The target was an Sm domain-containing protein from Archaea.

Target sequence: MSIRLYNTELQTLIDKIVKVYCDDDKYFVGQLKGVSEDSNLILVNVKNEKSKEFPKILLKSSFYNYVSVEEEPFPMQALAERISKIFSKGHVNYIPEQNVISILNGKIIVDENGVRGSGPSADRVKKIFEQFKMDLE

Starting minibinder: QRRYVSPELLERARALLPPGARPRDYPAGEFAREEGGPSPEVIRRENALAQFLRYAVYRRIRRLRAEGAEGSEQVRELERALAELRRRLRELQ

Here is the predicted structure of the unmutated complex.
């Protein structure tokens, strides 16, 4: 049961950059492309602890201890600066612990996945969010 | 007072990105390079720009690696800029 939950969580990391930790301070950093039922991993564009590069690594579950997500955090503070241009002082609050933006005392919430809220103000925030994401491409 | 990311680092990072990936709302050099030191608002804006550039540089590296350009001089320059952006932003905490 717990092994199946673990494997399910690993599968949510497919396509993300992960760091896979092995014994003796060895590790691999790369894009997760596959997870078997036995939690064997397929990584691509991989670099190890010695900066040696591999196009692909197929890693058995017995060879690693744990996996962390190594994505850079979404630049929510930069997004908050853009949103602040169309709201009054104090109405846009960046919350570092959650990496979210609270607008109009929580009526509109922005995280890396989108904008929650309704009404004309939320629609303006959604347009800013979409343009911001386009600028990052 | 908190430190901020230098304008020179920000300009270098921007130059390494394609024009479409650059921050349109925070052009390089818009923030003051003052003798008396920058205001808290300027510091905040520079930090926000640095966070944007850190993420954009990171994504550019990912894209170039996926295209088979790992080990290129372009990727190495981006990696150096990313490392310095990470270090400077960490120092602000």
């Amino acid at each position: 049961m717990s092994i199946r939950l673990y494997n399910t969580e690993l599968q949510t990391l497919i396509d993300k950059i992960v760091k896979v930790y092995c014994d003796d301070d060895k590790y691999f950093v790369g894009q997760l492309k596959g997870v078997s039922e036995d939690s064997n991993l397929i990584l691509v564009n991989v670099k190890n602890e010695k900066s040696k590069e591999f196009p692909k690594i197929l890693l058995k579950s017995s060879f690693y201890n744990y996996v962390s997500v190594e994505e850079e955090p979404f630049p929510m503070q930069a997004l908050a600066e853009r949103i602040s241009k169309i709201f009054s002082k104090g109405h846009v609050n960046y919350i570092p612990e959650q990496n979210v933006i609270s607008i109009l005392n929580g009526k509109i919430i922005v995280d890396e996945n989108g904008v929650r809220g309704s009404g004309p103000s939320a629609d303006r925030v959604k347009k800013i969010f979409e343009q911001f994401k386009m600028d990052l491409e | 007072q908190r430190r901020y990311v230098s304008p020179e680092l920000l300009e270098r990072a921007r130059a390494l990105l394609p024009p479409g990936a650059r921050p349109r709302d925070y052009p390089a050099g818009e923030f003051a390079r003052e003798e008396g030191g920058p205001s808290p608002e300027v510091i905040r804006r520079e930090n926000a720009l640095a966070q944007f550039l850190r993420y954009a540089v990171y994504r550019r590296i990912r894209r170039l690696r996926a295209e088979g350009a790992e080990g290129s001089e372009q990727v190495r320059e981006l990696e150096r800029a990313l490392a310095e952006l990470r270090r400077r932003l960490r120092e602000l905490q």

All structures and binding changes described here were predicted by a computational model, not measured.

The first trial, R54W, brought a large predicted loss. Arg54, on the binder's third helix, had rested against the target's Glu72 and formed a salt bridge with it. Tryptophan kept the contact but could not pair with the charge, and the binder's Arg24 also lost its salt bridge to target Asp135. Bulk alone seemed a poor substitute for a positive charge here.

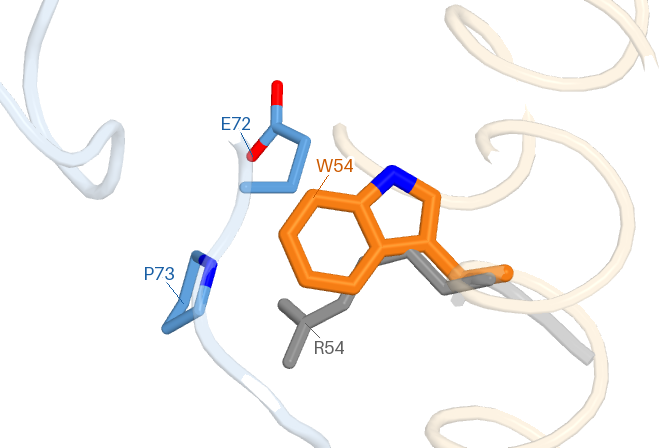
R54W beside target Glu72 and Pro73, with the old binder laid onto the new pose, the old side chain in gray, the new one in orange and target residues in blue. Each close-up shows one of several predicted models, with close polar atoms joined by dashes; the text goes by what most predictions agree on, which may be fewer bonds.

L82K, on the fourth helix, underperformed the starting design in silico. Leucine and lysine both only grazed target Glu72, so the new charge found no partner. Farther away, the binder's Glu70 lost a salt bridge to target Lys47, but the local contacts did not explain the result.

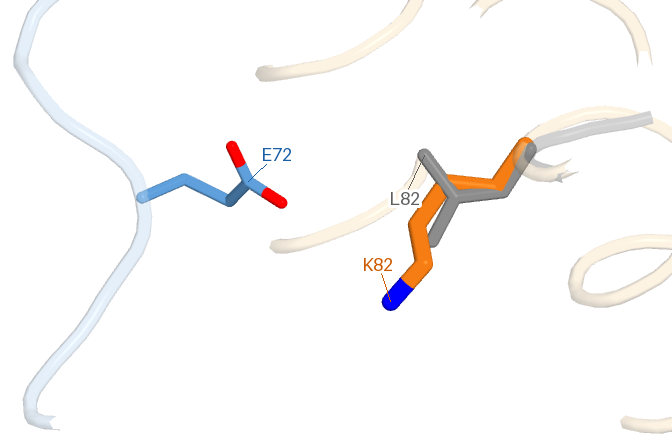
L82K near target Glu72, with the old binder overlaid on the new pose.

R65V left predicted binding about the same. Arg65, on the binder's third helix, had sat close to another positive residue, target Lys47, whereas valine made no lasting contact. Any repulsion between the two was apparently minor, and the starting design remained the incumbent.

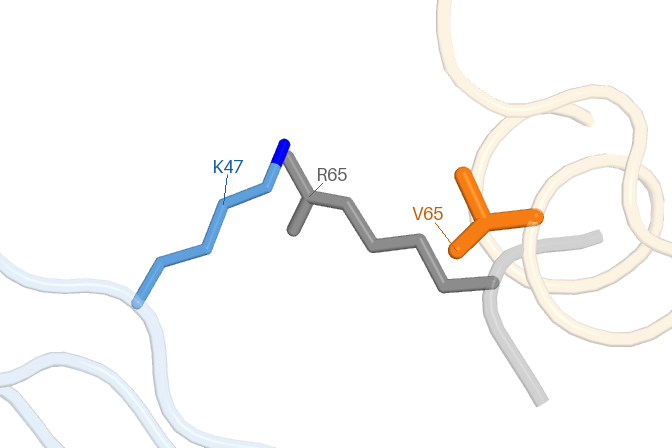
R65V shown with target Lys47.

Trial 4 combined A66I+E70L and produced no clear predicted gain or loss. On the third helix, isoleucine brushed target Gln31 and Asn45, where alanine had made no steady contact. In the nearby binder loop, leucine gave up both Glu70's salt bridge to target Lys47 and its proximity to the like-charged target Glu53. Those effects may have cancelled or simply been small. Neither change was kept.

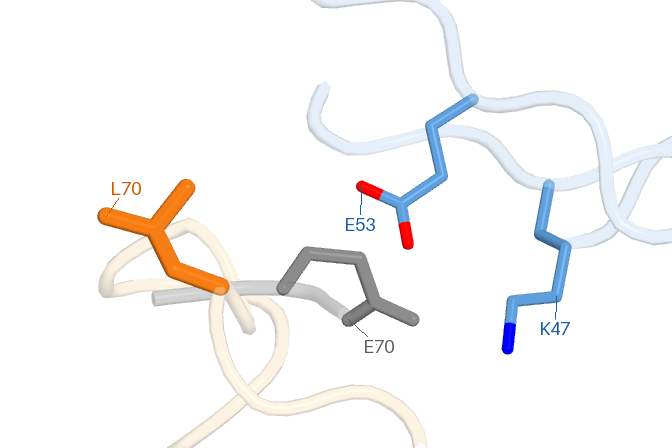
E70L shown with target Lys47 and Glu53.

With R62G, the design again performed about as well as the incumbent in silico. The third-helix arginine had leaned on target Ile17 and formed a salt bridge with target Glu71, and glycine did neither. Even a convincing-looking salt bridge may contribute little overall, perhaps because exposed charges interact almost as well with water.

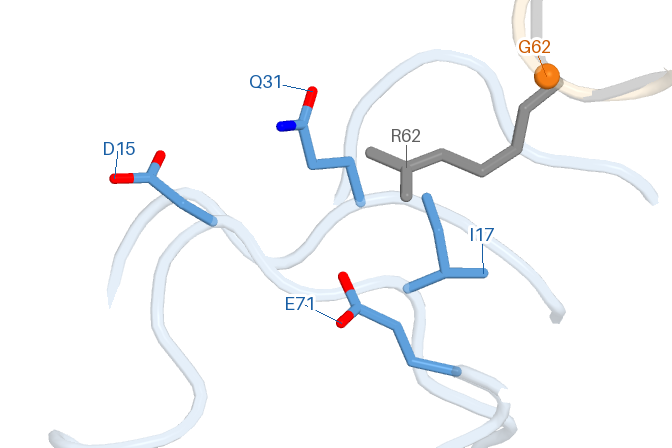
R62G shown with target Asp15, Ile17, Gln31 and Glu71.

R24N was predicted to bind better and became the incumbent. In a binder loop, Arg24 had formed a salt bridge with target Asp135. The shorter, neutral asparagine instead lay against target Arg82, hydrogen bonding to it and to the backbone of target Ala78. Meanwhile, the binder's Arg22 took over the Asp135 salt bridge and used its own backbone to bond with Arg82. The gain plausibly came from a better fit of the loop as a whole.

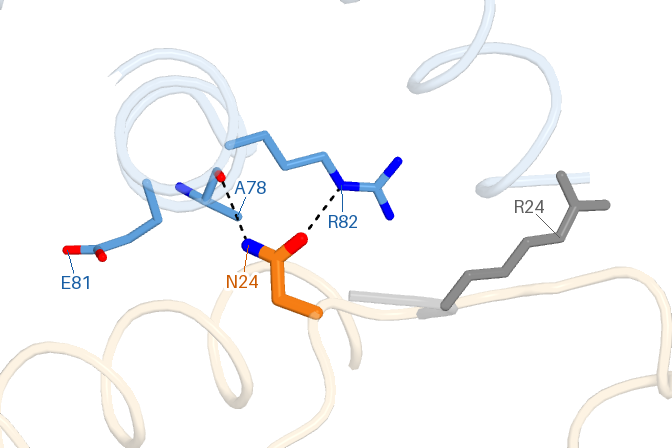
R24N beside target Ala78, Glu81 and Arg82, with the old binder laid onto the new pose.

N24R+Y58W underperformed the new incumbent in silico. Arginine at position 24 returned to target Asp135, giving up asparagine's hydrogen bonds, and the binder's Arg22 lost its backbone bonds to target Arg82 and Asp135. On the third helix, Trp58 lay against target Glu71 and Glu72 just as tyrosine had. Undoing R24N could account for the loss, leaving the tryptophan's own effect unknown.

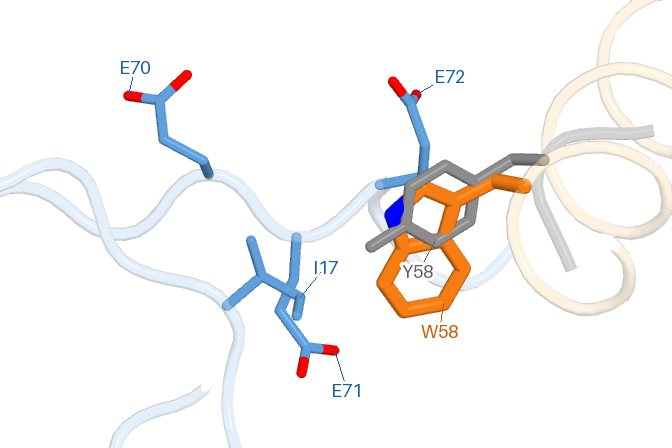
Y58W shown with target Ile17, Glu70, Glu71 and Glu72.

In trial 8, A21Q+R22Y gave a predicted loss. The binder's Ala21 had shared a backbone-to-backbone hydrogen bond with target Glu137, and glutamine still bonded to that residue's backbone. Tyrosine, however, only skimmed target Asp135, abandoning Arg22's salt bridge and backbone bonds. The binder's Asn24 also lost its hold on target Ala78 and Arg82, suggesting that these loop contacts depended on one another.

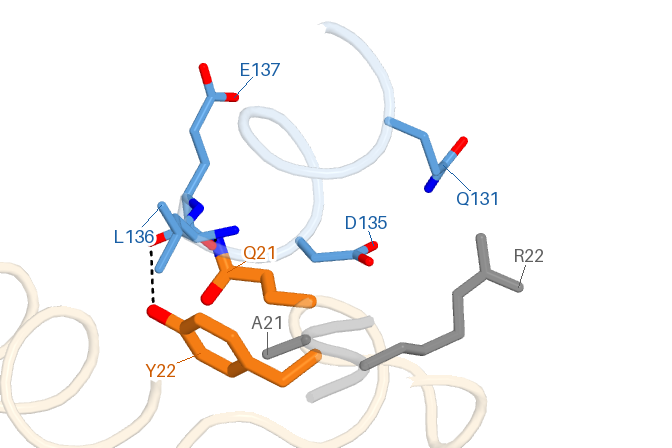
A21Q+R22Y shown with target Gln131, Asp135, Leu136 and Glu137.

A21E was predicted to bind far worse. Glutamate lost alanine's backbone bond to target Glu137, and the neighboring binder Arg22 lost its backbone bonds to target Arg82 and Asp135. A salt bridge from binder Asp25 to Arg82 did not make up the difference. A negative charge near the acidic Asp135 and Glu137 probably pushed the loop out of place.

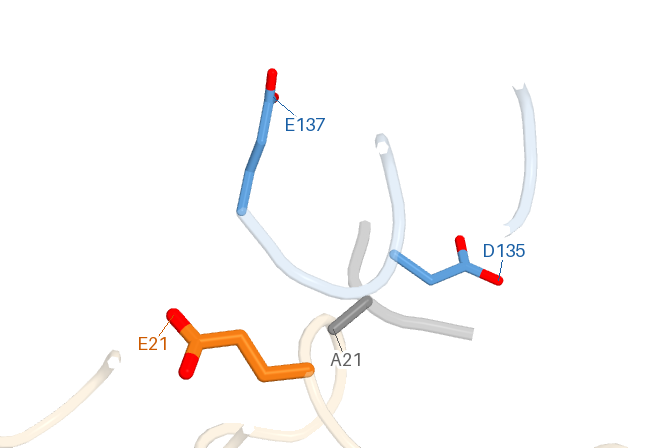
A21E near target Asp135 and Glu137.

At the same position, A21F underperformed the incumbent in silico. Phenylalanine traded the backbone bond with target Glu137 for a glancing contact with target Asp135, and the binder's Arg22 lost its salt bridge there. The ring carried no charge, so its size or shape was the likelier problem.

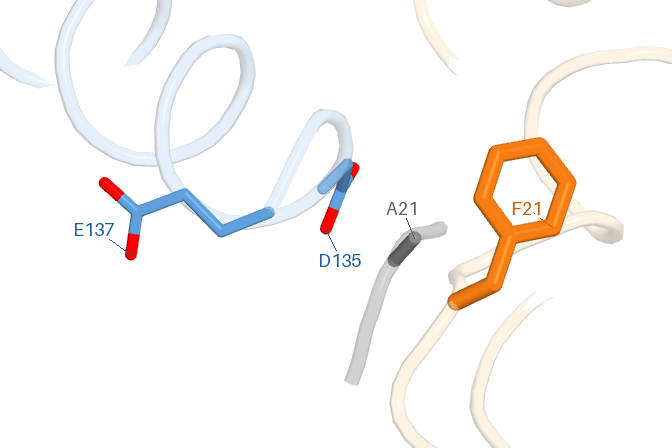
A21F near target Asp135 and Glu137.

F52H produced a large predicted loss. Phe52, on the binder's third helix, had nestled against target Phe132, Asp135 and Leu136. Histidine still reached Phe132 and Leu136 and also met target Ala78, but its smaller, more polar ring was probably a poor match for this largely hydrophobic patch. The binder's Arg22 lost its backbone bonds as well, so the disturbance extended to the loop.

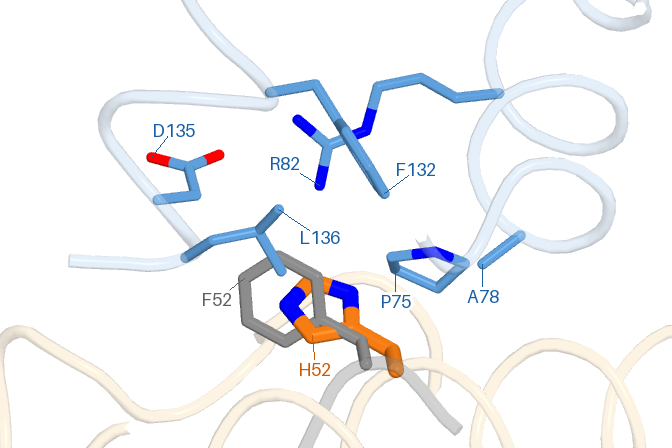
F52H among target Pro75, Ala78, Arg82, Phe132, Asp135 and Leu136.

Trial 12, A56V+R86F, underperformed by a wide margin in silico. On the third helix, valine made firmer contact with target Leu136 than alanine had. On the fourth, phenylalanine gave up Arg86's salt bridge to target Glu72 and found no steady replacement. Losing that charge pair was a plausible cause, but crowding by valine could not be excluded.

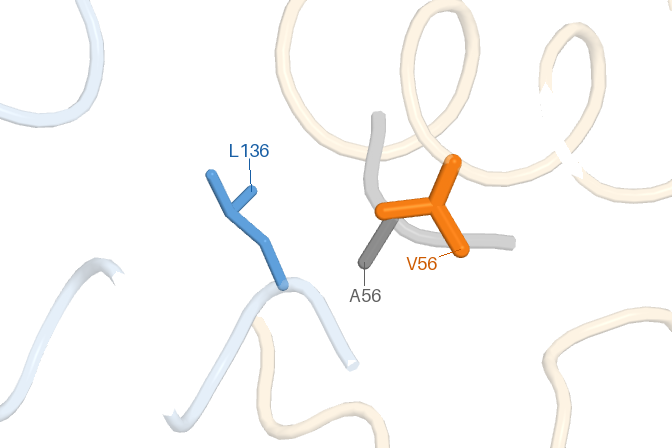
A56V beside target Leu136.

R22N was predicted to bind worse. Asparagine stayed against target Asp135 but lacked arginine's salt bridge and its backbone bonds to Asp135 and target Arg82. The binder's Asn24 again let go of target Ala78 and Arg82, and new contacts between binder Arg63 and target Glu137 did not compensate. The arginine side chain seemed to help position the surrounding backbone.

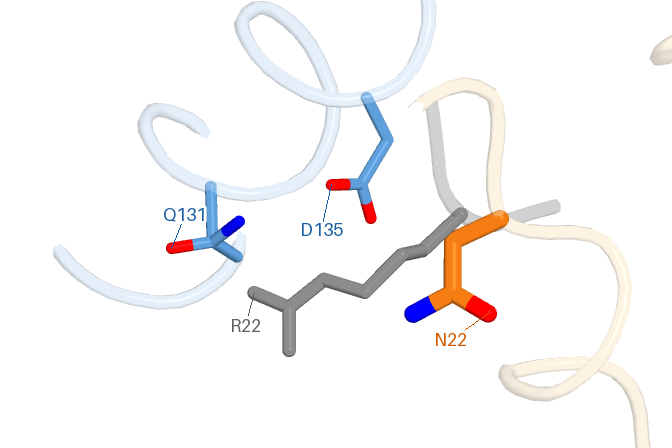
R22N shown with target Gln131 and Asp135.

A21I+E70D gave a predicted gain, and both changes were carried forward. Isoleucine exchanged alanine's backbone bond for packing against target Leu136 and Glu137, while the binder's Asn24 settled against target Ala78. Asp70 made no lasting contact, shedding both glutamate's salt bridge to target Lys47 and its closeness to target Glu53. A branched hydrophobic side chain may have suited Leu136, but neither change was tried alone, so the credit belonged to the pair.

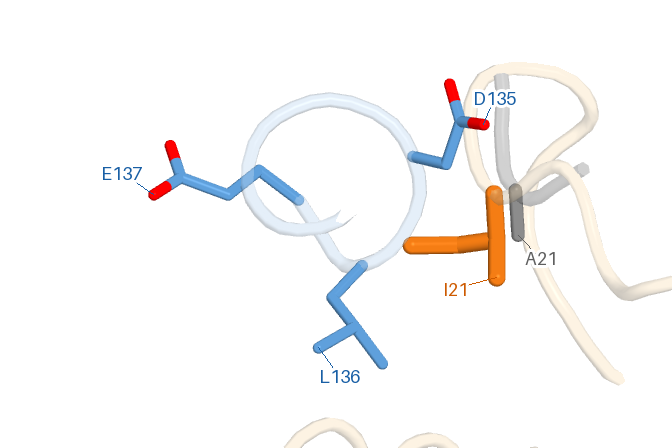
A21I beside target Asp135, Leu136 and Glu137.

G20A made no appreciable difference in silico and was not kept. In this binder loop, glycine and alanine alike only brushed target Met134, Asp135 and Glu137. The added methyl group appeared to be tolerated without finding anything useful to do.

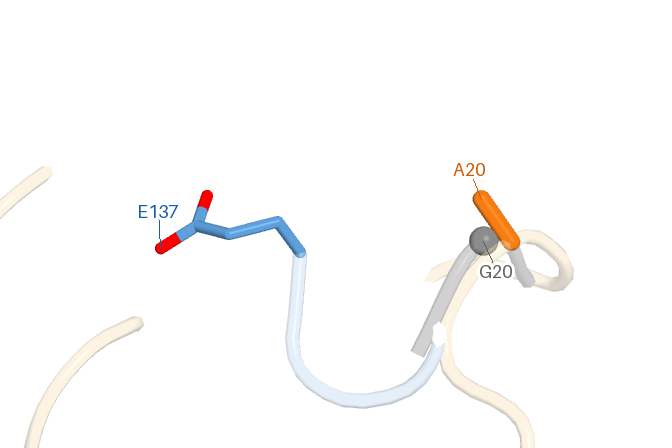
G20A near target Glu137.

In trial 16, R59W+R86F was predicted to bind worse than the incumbent. Position 59, on the third helix, went from grazing target Leu136 to resting on target Glu71. Phe86 reached target Ile14 and Lys16 this time, again at the expense of the salt bridge to target Glu72. Both designs containing R86F had now underperformed, which pointed toward a role for that charge pair without isolating it.

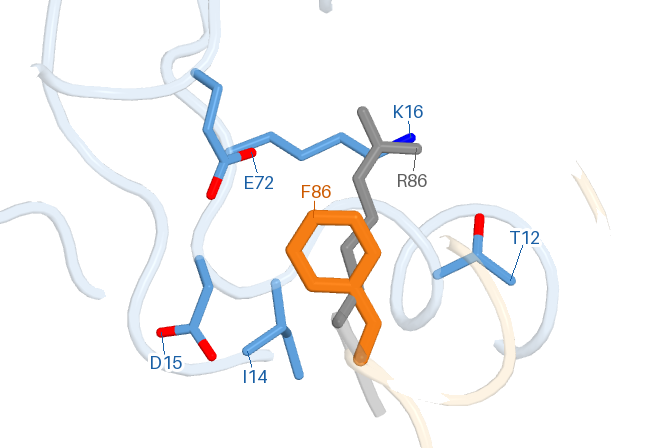
R86F with target Thr12, Ile14, Asp15, Lys16 and Glu72, the old binder overlaid on the new pose.

Q51D outperformed the incumbent in silico and replaced it. Gln51, on the third helix, had hydrogen bonded to target Gln77. Aspartate tucked against target Pro75 and Gln77 and bonded to the backbone of Gln77 and Ala78. These residues lay at the start of a target helix, where exposed backbone NH groups commonly welcome a negative charge, so the aspartate probably acted as a helix cap. The binder's Arg54 also gained a hydrogen bond to the backbone of target Pro73.

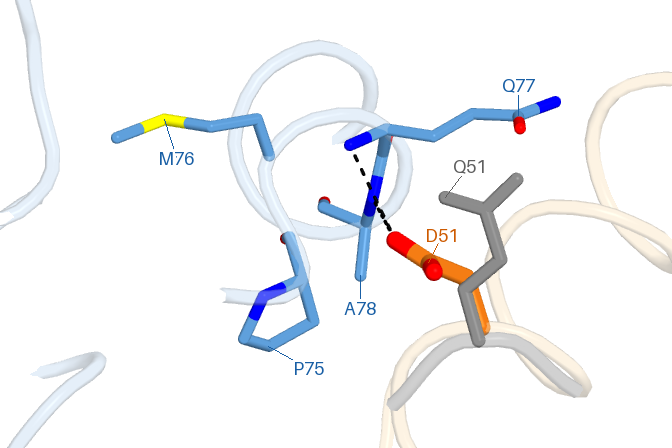
Q51D beside target Pro75, Met76, Gln77 and Ala78.

R54D led to a large predicted loss. Arginine had formed a salt bridge with target Glu72 while touching and hydrogen bonding to target Pro73. The aspartate variant could not be placed reliably on the target, so its contacts were unknown. Repulsion from Glu72 was plausible, and together with R54W the result suggested that this position depended on arginine's positive charge and reach.

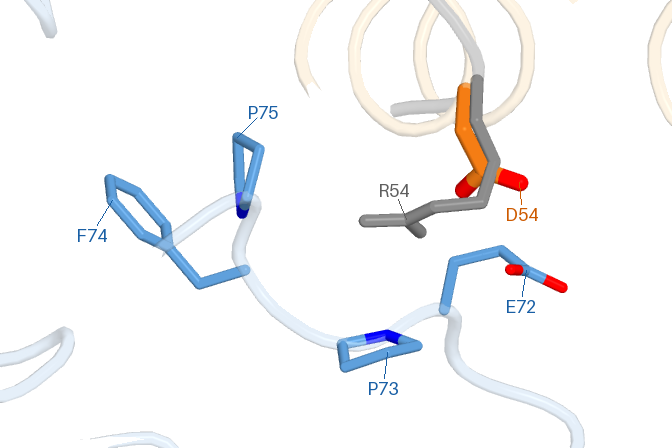
R54D with target Glu72, Pro73, Phe74 and Pro75, the variant laid onto the earlier design's pose.

N24R+F52W underperformed in silico. Arg24 once more paired with target Asp135 instead of Ala78 and Arg82, and the binder's Ile21 came away from target Leu136 and Glu137. Trp52 kept phenylalanine's contacts with target Ala78, Phe132 and Leu136, but not Asp135. Given the earlier results at position 24, the arginine could explain the loss, and tryptophan's share remained unresolved.

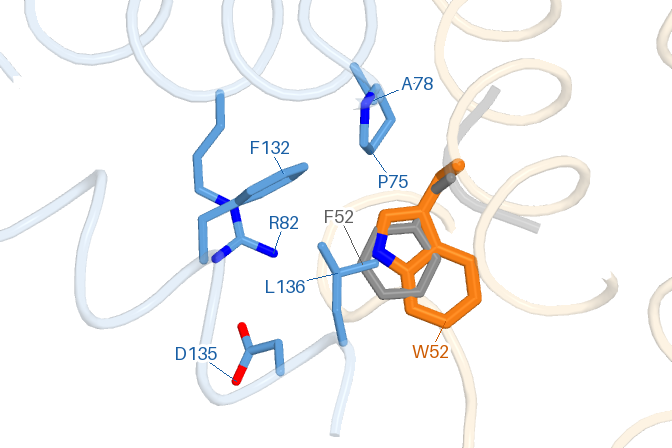
F52W among target Pro75, Ala78, Arg82, Phe132, Asp135 and Leu136.

The best design overall came from trial 17 and carried A21I+R24N+Q51D+E70D. It was predicted to bind far better than the starting minibinder, with a confidently modelled interface.

Final sequence: QRRYVSPELLERARALLPPGIRPNDYPAGEFAREEGGPSPEVIRRENALADFLRYAVYRRIRRLRAEGADGSEQVRELERALAELRRRLRELQ

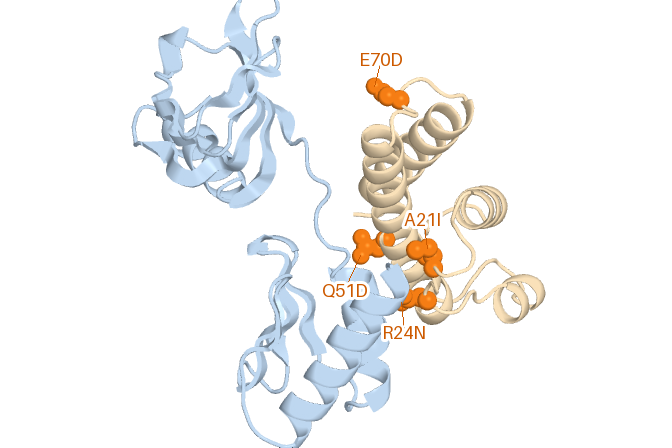
The whole final complex, with the target in pale blue, the binder in pale orange and the side chains changed by A21I+R24N+Q51D+E70D as orange spheres.

The predictions favored a binder whose third helix matched neighboring kinds of target surface. At the acidic loop, they favored arginine at binder position 54, paired with target Glu72 and probably supported by binder Arg86. At the start of the target helix, they favored aspartate at position 51, accepting hydrogen bonds from the backbone of Gln77 and Ala78. On the hydrophobic patch around target Phe132 and Leu136, they favored phenylalanine at position 52. The binder's Tyr55 and Tyr58 covered the target stretch from Glu71 to Pro75, although neither was tested by a change of its own.

The other sensitive region was the binder loop from 21 to 24. Here the predictions preferred asparagine at 24, engaging target Ala78 and Arg82, and arginine at 22, with its backbone bonded to target Arg82 and Asp135. Isoleucine fitted at 21, though its predicted gain was shared with E70D. Changes at binder positions 20, 62 and 65 mattered little. The computed results argued against glutamate or phenylalanine at 21, arginine at 24 and histidine at 52, and against trading away Arg22 or the positive charges facing target Glu72.